Antibody Fv design against a fungal FHA domain-containing protein

The target was an FHA domain-containing protein from Agaricomycetes, possibly a single domain of it: MKAPVLVLLPLDDSFLYSEEITLPKSGHVKIGRSCGLATIPDDAHVYFDSEVLSRKHAEVWAKDGKIFIKDTESYNGTFVNGKRLSVEDKASEPCELNSGDFVEFGIDVLGEGGATVHRKISARVICEM

The starting Fv, numbered sequentially along each chain, was: VH: EVQLQQSGTVLARPGTSVKMSCKASGYTFTDFYMHWVKQRPGQGLEWIGSIKPKNGKTNYKQKFKGKAKLTAVTSASTAYMEVNSLTNEDSAVYYCTRDLDGTALAYWGQGTLVTVSA VL: DIQMTQTTSSLSASLGDRVTIGCRASQDIRKSVNWYQQKPDGAVRLLIYYARYLHSGVPSRFSGSGSGTHFSLTISNLEQEDIGTYFCHQKIGGRQTFGSGTKLEIK

In silico complex, binder last:
């Protein structure tokens, strides 16, 4: 049987390349901020080069024919369809993802004059089962 | 049903301007970028730029900066493009098209033919 | 700018044929390619997005594939209504470009 795939398509050019995340039969894929030279990609991690993400920001996994996400105590939050999953520095309960949902990691940081200095990561979700 | 209805054919003289319209229906006009695409006779498609009606943010291909001006009137669910200083090279069909989640251009107007001749 | 190349400018096929239209990107764009159909009357519609997903209402005889720099659109069981010009398109970082198009005619 084919492994489930979570596809994250960039919204508003918040990141350049779409992410295709193959979800293993067991275990979670971790999502977080890259840590420069020490960051080595593997099948269990997805990294974004973003100042507004925590290094341990969120996790995604497949279970019982469904795809789930949870916030893992991020500072700036994980949002599904505009709803923040948990308060700052607290892990969330699992949230099911469906095709057509959108996910946001972090928040926009505004500078002097109201211009955005750091952008949140925003993505449209496609679930391939 | 998403529909984009564009204004009619324009016959224009060199050196003048044209302003064309794209009236949207069947979706929340302010939620999506509206894009404009040029096609000269017998040629391919060329992206001009986009506008987000909610906040008026525009993006232009470099060659069209200063040449095309994109605006939107949210109360009328209508996007506009004005092309100035017309030359023969501006003779084309101009399409408006609505963004699909930032990935693709999902819905297209019927096009506005602009013919520039002395 | 990322160039999208469709080396075949026109092709002719018979009803019921399987037709494949190619597109090459000047750099790796992963799967960020879309396909459009332009009918002879000028009407344009989206067929395929993100290299392989069918847009709503598009017949399943259309399919897309590819990754990196090489992409294809396949039309199985060609029908009369499939006459038109097919364009590939990339949308990376807000800078968009189209291929030059492939005109499809029925013998």
């Amino acid at each position: 049987m084919k492994a489930p795939v979570l596809v994250l398509l960039p919204l508003d050019d918040s990141f350049l390349y779409s992410e295709e995340i193959t979800l293993p039969k067991s275990g979670h894929v971790k999502i977080g901020r890259s840590c420069g030279l020490a960051t080595i990609p593997d099948d269990a991690h997805v990294y974004f080069d973003s100042e507004v993400l925590s290094r341990k920001h969120a996790e995604v996994w497949a279970k019982d024919g469904k795809i789930f996400i949870k916030d893992t105590e991020s500072y700036n939050g994980t949002f599904v369809n505009g709803k923040r999953l948990s308060v700052e520095d607290k892990a969330s309960e699992p949230c099911e993802l469906n095709s057509g949902d959108f996910v946001e990691f972090g928040i926009d940081v505004l500078g002097e004059g109201g211009a955005t200095v750091h952008r949140k990561i925003s993505a449209r979700v496609i679930c391939e089962m | 049903e998403v529909q984009l209805q564009q204004s009619g054919t324009v016959l224009a003289r060199p050196g003048t301007s044209v302003k064309m319209s794209c009236k949207a229906s069947g979706y929340t006009f302010t939620d999506f970028y509206m894009h404009w695409v040029k096609q000269r006779p017998g040629q391919g498609l060329e992206w001009i730029g986009s506008i987000k009606p909610k906040n008026g943010k525009t993006n232009y291909k470099q060659k069209f900066k200063g040449k095309a001006k994109l605006t939107a009137v949210t109360s009328a669910s209508t996007a506009y493009m004005e092309v100035n200083s017309l030359t023969n090279e501006d003779s084309a069909v101009y399409y408006c098209t609505r963004d699909l989640d930032g990935t693709a251009l999902a819905y297209w107007g019927q096009g506005t033919l602009v013919t520039v001749s002395a | 700018d990322i160039q999208m190349t469709q080396t075949t400018s026109s092709l002719s096929a018979s009803l019921g044929d399987r037709v494949t239209i190619g597109c090459r990107a000047s750099q790796d764009i992963r799967k960020s390619v879309n396909w459009y159909q332009q009918k002879p009357d000028g009407a344009v519609r989206l067929l395929i997005y993100y290299a392989r997903y069918l847009h709503s209402g598009v017949p399943s005889r259309f399919s897309g594939s590819g990754s990196g720099t090489h992409f294809s659109l396949t039309i199985s069981n060609l029908e009369q209504e499939d006459i038109g010009t097919y364009f590939c398109h990339q949308k990376i970082g807000g800078r968009q470009t189209f291929g030059s198009g492939t005109k499809l005619e029925i013998k």

None of these antibodies was made or assayed, so all structures and binding effects are computed predictions.

The first candidate combined heavy-chain D101->E with light-chain G93->T and was predicted to bind far worse than the starting Fv. Heavy-chain D101, in CDR-H3, had formed a salt bridge with the target's R124, while light-chain G93, in CDR-L3, had grazed target D13 and L16. Glutamate preserved the charge, yet the complex could not be modelled reliably, leaving the cause unclear. The starting Fv remained the current lead.

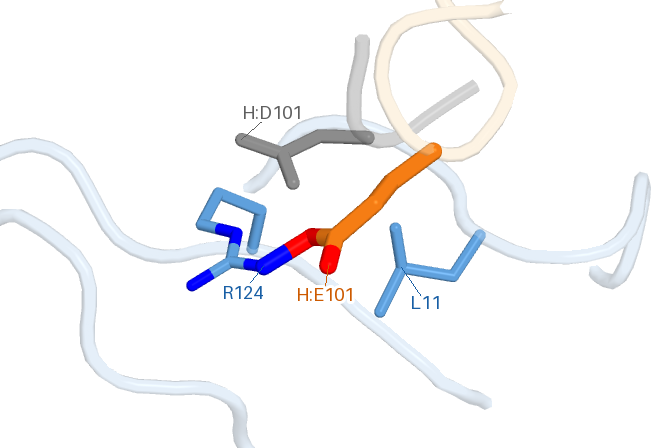
Heavy-chain D101->E near target L11 and R124, with the old side chain gray, the new one orange and target residues blue. Each close-up shows one of several predicted models, with close polar atoms joined by dashes; only those that persist from model to model count as bonds in the text.

Heavy-chain D101->P together with light-chain Y53->F was predicted to bind far better. The proline gave up the salt bridge but lay against the target's F102 and R124. In CDR-L2, the phenylalanine lost the tyrosine's hydrogen bond to target E128 while still touching that residue and I126. Light-chain Y49 also reached target I126. Nonpolar contact may have outweighed the lost polar bonds, though neither mutation was tried alone. This candidate became the current lead.

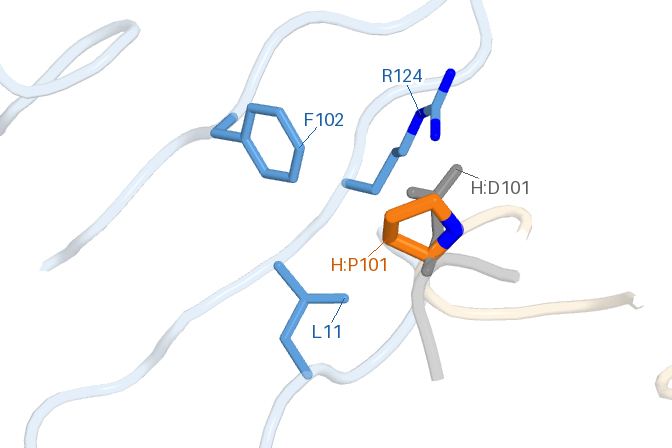
Heavy-chain D101->P with target L11, F102 and R124.

With light-chain R30->Q, R52->T, I92->L and G93->V, predicted binding was far worse. In the current lead, light-chain R30 and I92 rested against the target's Y17, and light-chain R52 formed salt bridges with target E20 and E128. Threonine could not supply that charge, but no dependable model of the complex emerged to show which change mattered.

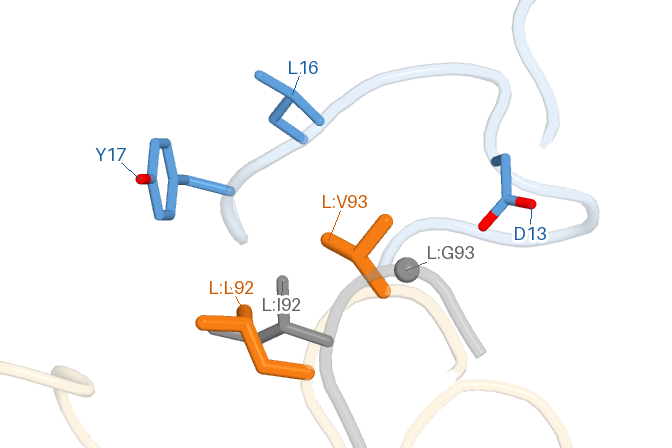
Light-chain G93->V and I92->L with target D13, L16 and Y17.

A candidate carrying heavy-chain K52->Y and L100->E was predicted to bind about as well as the current lead. Heavy-chain position 52, in CDR-H2, made no lasting contact as either residue. The glutamate turned a glancing touch on the target's R124 into a salt bridge, and heavy-chain P101 gained a backbone hydrogen bond to the same arginine. These new bonds brought no net benefit, and the pair was not kept.

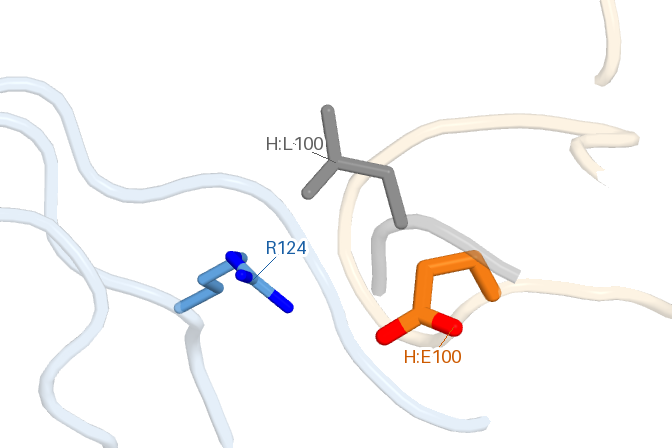
Heavy-chain L100->E with target R124.

Heavy-chain Y33->K, N55->D, L100->E and A104->G gave a candidate predicted to bind better. The salt bridge and backbone hydrogen bond to target R124 appeared again. The new CDR-H1 lysine only brushed the target's D12 and D13, although its charge suited that acidic loop, and light-chain G94 regained a backbone hydrogen bond to D13. Heavy-chain positions 55 and 104 had no steady partner. No single mutation could be credited, and all four passed into the current lead.

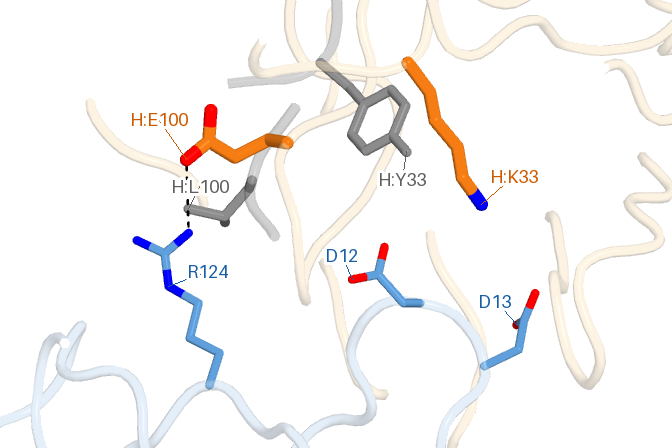
Heavy-chain Y33->K and L100->E with target D12, D13 and R124.

Light-chain F53->E was predicted to bind far worse. The ring had covered the target's V7, I126 and E128, all on strands. Glutamate still reached I126 but left V7 and put a negative charge beside E128, and light-chain R52 lost its salt bridge to target E20. Charge repulsion probably compounded the loss of hydrophobic contact.

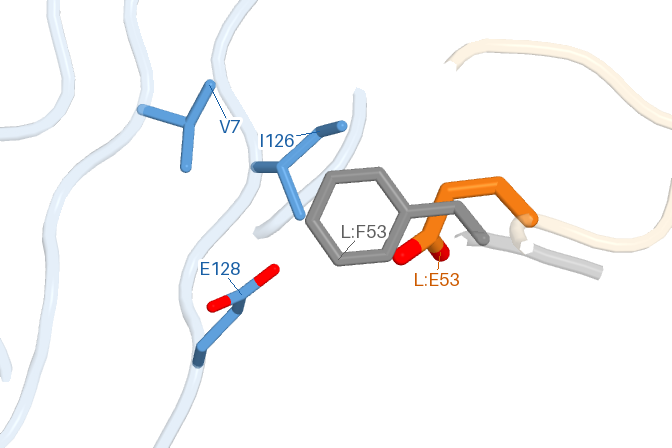
Light-chain F53->E with target V7, I126 and E128.

The candidate with light-chain F53->L was predicted to bind worse. Leucine kept contact with target I126 but not with V7 or E128. Hydrophobicity alone therefore seemed insufficient, and the breadth of an aromatic ring was probably needed to span the patch.

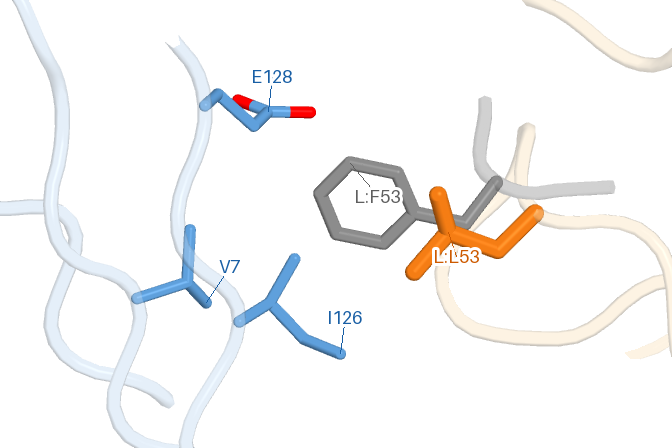
Light-chain F53->L with target V7, I126 and E128.

For light-chain Y49->D, the prediction was far worse binding. This framework tyrosine, just ahead of CDR-L2, had rested against the target's L9 and I126. A short, charged side chain is a poor match for such nonpolar neighbours, although the modelled complex was too uncertain to show what the aspartate did.

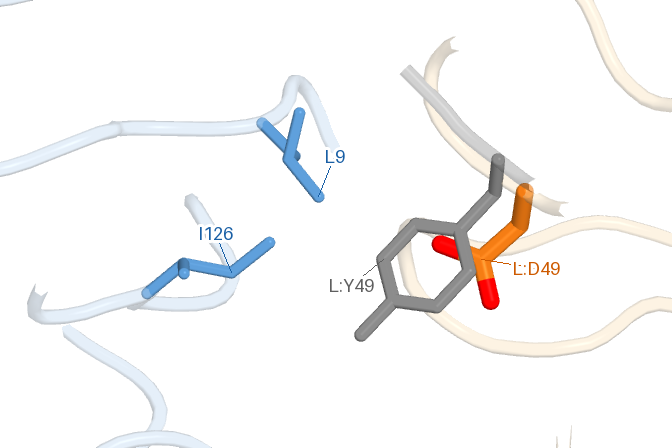
Light-chain Y49->D with target L9 and I126.

Combining heavy-chain E100->Q and T103->N with light-chain D28->G and Y50->E made predicted binding far worse. The glutamine lost the salt bridge to target R124, while the asparagine hydrogen-bonded to that arginine. Light-chain position 28 stayed at the fringe of target Y17. Light-chain Y50, in CDR-L2, had lain across the target's V7, L9 and S18 and hydrogen-bonded to E20; glutamate kept only L9 and a hydrogen bond to S18. The new polar bonds apparently did not offset the losses.

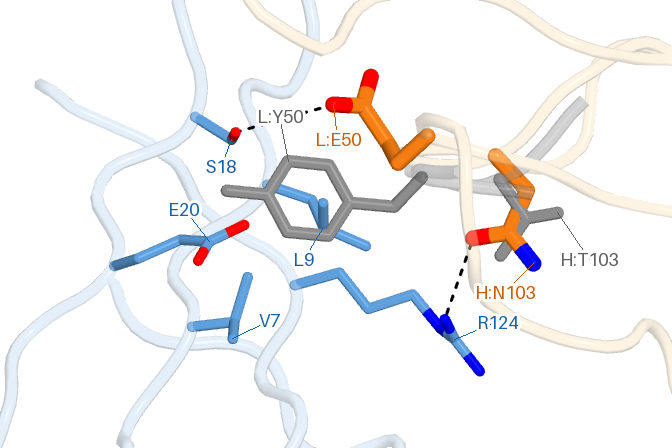
Light-chain Y50->E and heavy-chain T103->N with target V7, L9, S18, E20 and R124.

On its own, light-chain Y50->Q was predicted to bind worse. Glutamine touched target L9 but lost V7, S18 and the hydrogen bond to E20. Tyrosine seemed to suit this mixed surface because it offered both a ring for the nonpolar residues and a hydroxyl for the acid.

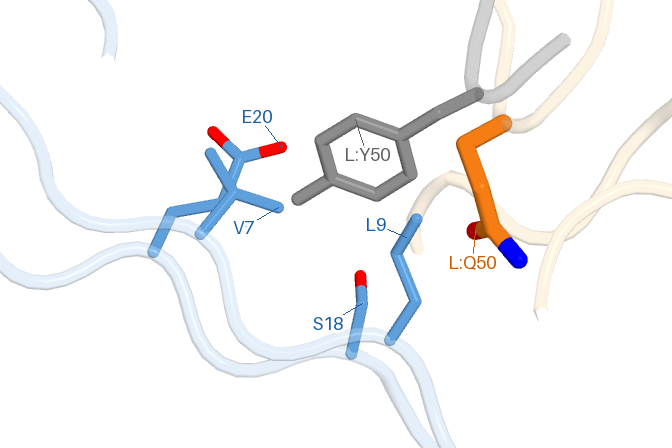
Light-chain Y50->Q with target V7, L9, S18 and E20.

Heavy-chain K52->R, joined by light-chain K31->Y, Y50->E and G93->S, was predicted to bind far worse. The arginine sat near the target's like-charged R119. In CDR-L1, the new tyrosine still touched target E20 but could not replace the lysine's salt bridge, and the glutamate again lacked the hydrogen bond to E20. The serine, like the glycine before it, only skimmed target D13 and L16. Removing two polar bonds to the same acid was a plausible contributor.

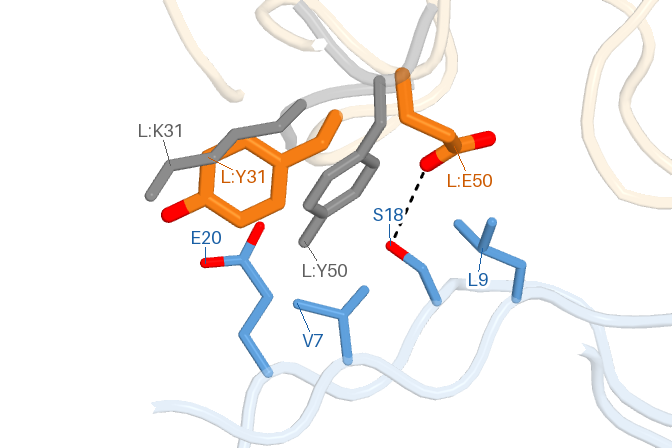
Light-chain Y50->E and K31->Y with target V7, L9, S18 and E20.

Predicted binding was worse for the candidate with light-chain F53->I and G94->D. Isoleucine lost target V7 and scarcely reached I126 and E128. The aspartate, in CDR-L3, exchanged a backbone hydrogen bond to the target's D13 for a close approach between two negative charges. Either change could have been responsible.

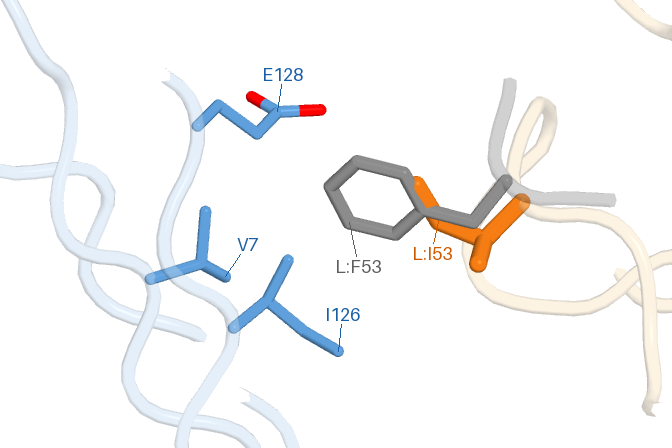
Light-chain F53->I with target V7, I126 and E128.

Light-chain R52->M produced a candidate predicted to bind far worse. Both salt bridges, to target E20 and E128, disappeared, and methionine found no stable partner. Neighbouring light-chain F53 also lost target V7. Small gains elsewhere, including a hydrogen bond from light-chain Q27 to target Y17, did not compensate, suggesting that a positive charge between the two glutamates anchored CDR-L2.

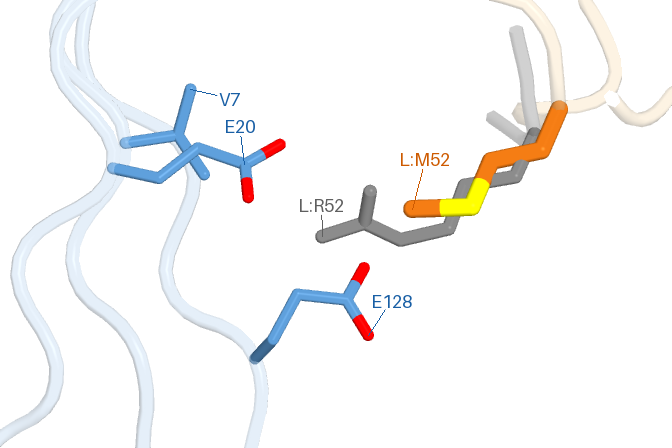
Light-chain R52->M with target V7, E20 and E128.

A candidate with light-chain R30->Y, Y49->F, F53->I and I92->L was predicted to bind far worse. The new tyrosine touched the target's Y17 and S18, and the phenylalanine preserved contact with L9 and I126. The isoleucine retained only target I126, and the leucine moved from target Y17 to L16. Losing the ring at light-chain position 53 probably contributed, but the contacts did not fully explain the size of the drop.

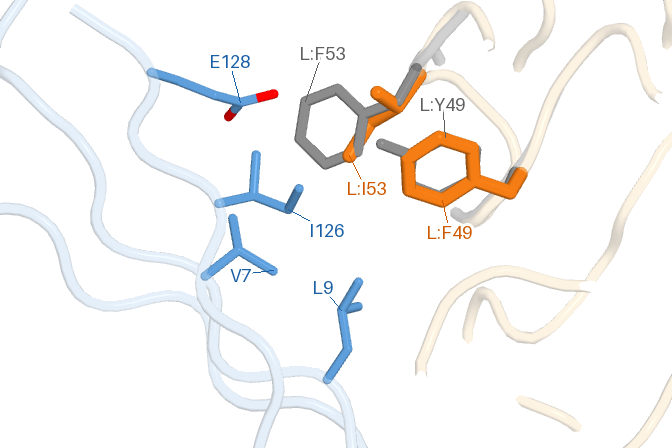
Light-chain F53->I and Y49->F with target V7, L9, I126 and E128.

With light-chain Y49->T, the Fv was predicted to bind worse. Threonine held neither target L9 nor I126, presumably being too short to reach them. The penalty was milder than with aspartate, consistent with side-chain size mattering here and a negative charge adding a further cost.

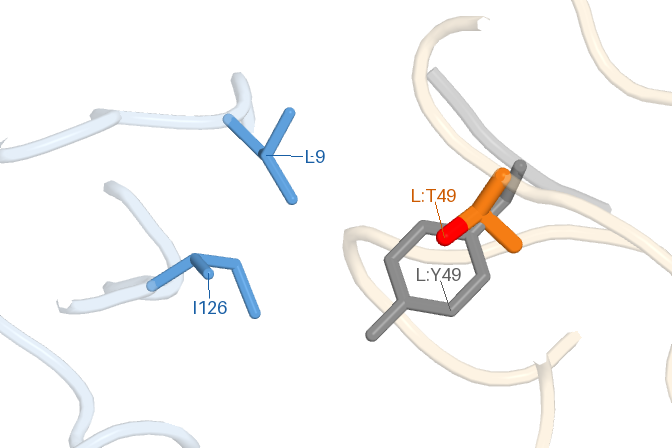
Light-chain Y49->T with target L9 and I126.

Heavy-chain T103->I was predicted to bind better. Both residues lay against the target's R124, but isoleucine replaced a hydroxyl with extra hydrocarbon, which may have fitted the nonpolar stem of the arginine more closely. Light-chain I92 also picked up target L16, and heavy-chain K57 no longer sat near the like-charged target R119, though both shifts had appeared in unsuccessful candidates too. This became the current lead.

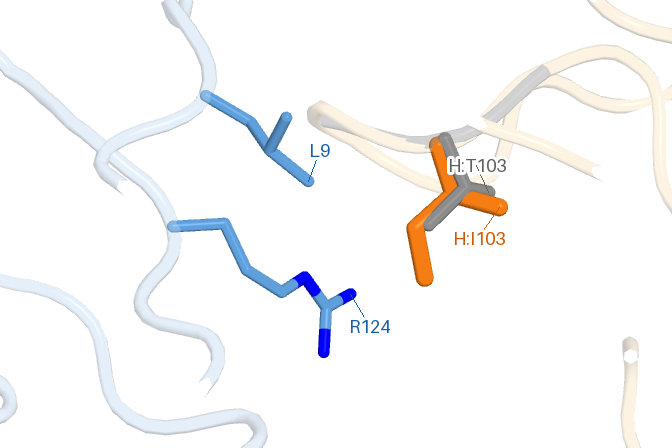
Heavy-chain T103->I with target L9 and R124.

Heavy-chain P101->A and I103->L, with light-chain D28->S and I92->T, were together predicted to bind worse. The alanine kept the backbone hydrogen bond to target R124 and touched F102, and the other three positions retained their partners. However, heavy-chain E100 traded its salt bridge with R124 for a backbone hydrogen bond, light-chain Y49 lost target L9, and light-chain F53 lost target V7. The interface may have shifted slightly, and the current lead stood.

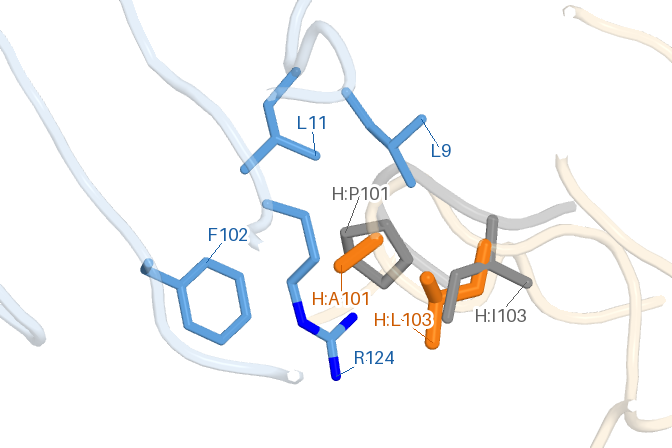
Heavy-chain P101->A and I103->L with target L9, L11, F102 and R124.

The best design carried heavy-chain Y33->K, N55->D, L100->E, D101->P, T103->I and A104->G, plus light-chain Y53->F. It had a confidently modelled interface and was predicted to bind far better than the starting Fv: VH: EVQLQQSGTVLARPGTSVKMSCKASGYTFTDFKMHWVKQRPGQGLEWIGSIKPKDGKTNYKQKFKGKAKLTAVTSASTAYMEVNSLTNEDSAVYYCTRDEPGIGLAYWGQGTLVTVSA VL: DIQMTQTTSSLSASLGDRVTIGCRASQDIRKSVNWYQQKPDGAVRLLIYYARFLHSGVPSRFSGSGSGTHFSLTISNLEQEDIGTYFCHQKIGGRQTFGSGTKLEIK

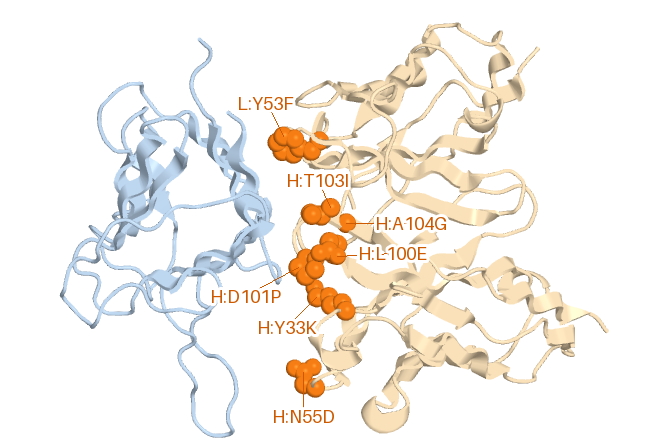
The whole final complex, with the target pale blue, the Fv pale orange and side chains differing from the start as orange spheres.

The predictions favored aromatic residues at light-chain positions 49, 50 and 53 over the target's V7, L9 and I126, with the Y50 hydroxyl reaching target E20. They also favored positive charge beside that patch, above all light-chain R52 bridging target E20 and E128, supported by light-chain K31. Around target R124, the preferred combination was heavy-chain E100 for charge, P101 for a backbone hydrogen bond and I103 for nonpolar contact, although only the isoleucine was tested alone.

At the target's loop, the best design set light-chain R30 and I92 against Y17, light-chain G94 against D13 and heavy-chain K52 in a salt bridge with D12; their separate contributions remained uncertain. The predictions argued most clearly against shrinking the light-chain aromatics, removing the charge of light-chain R52, or placing acids against the hydrophobic patch and its flanking glutamates.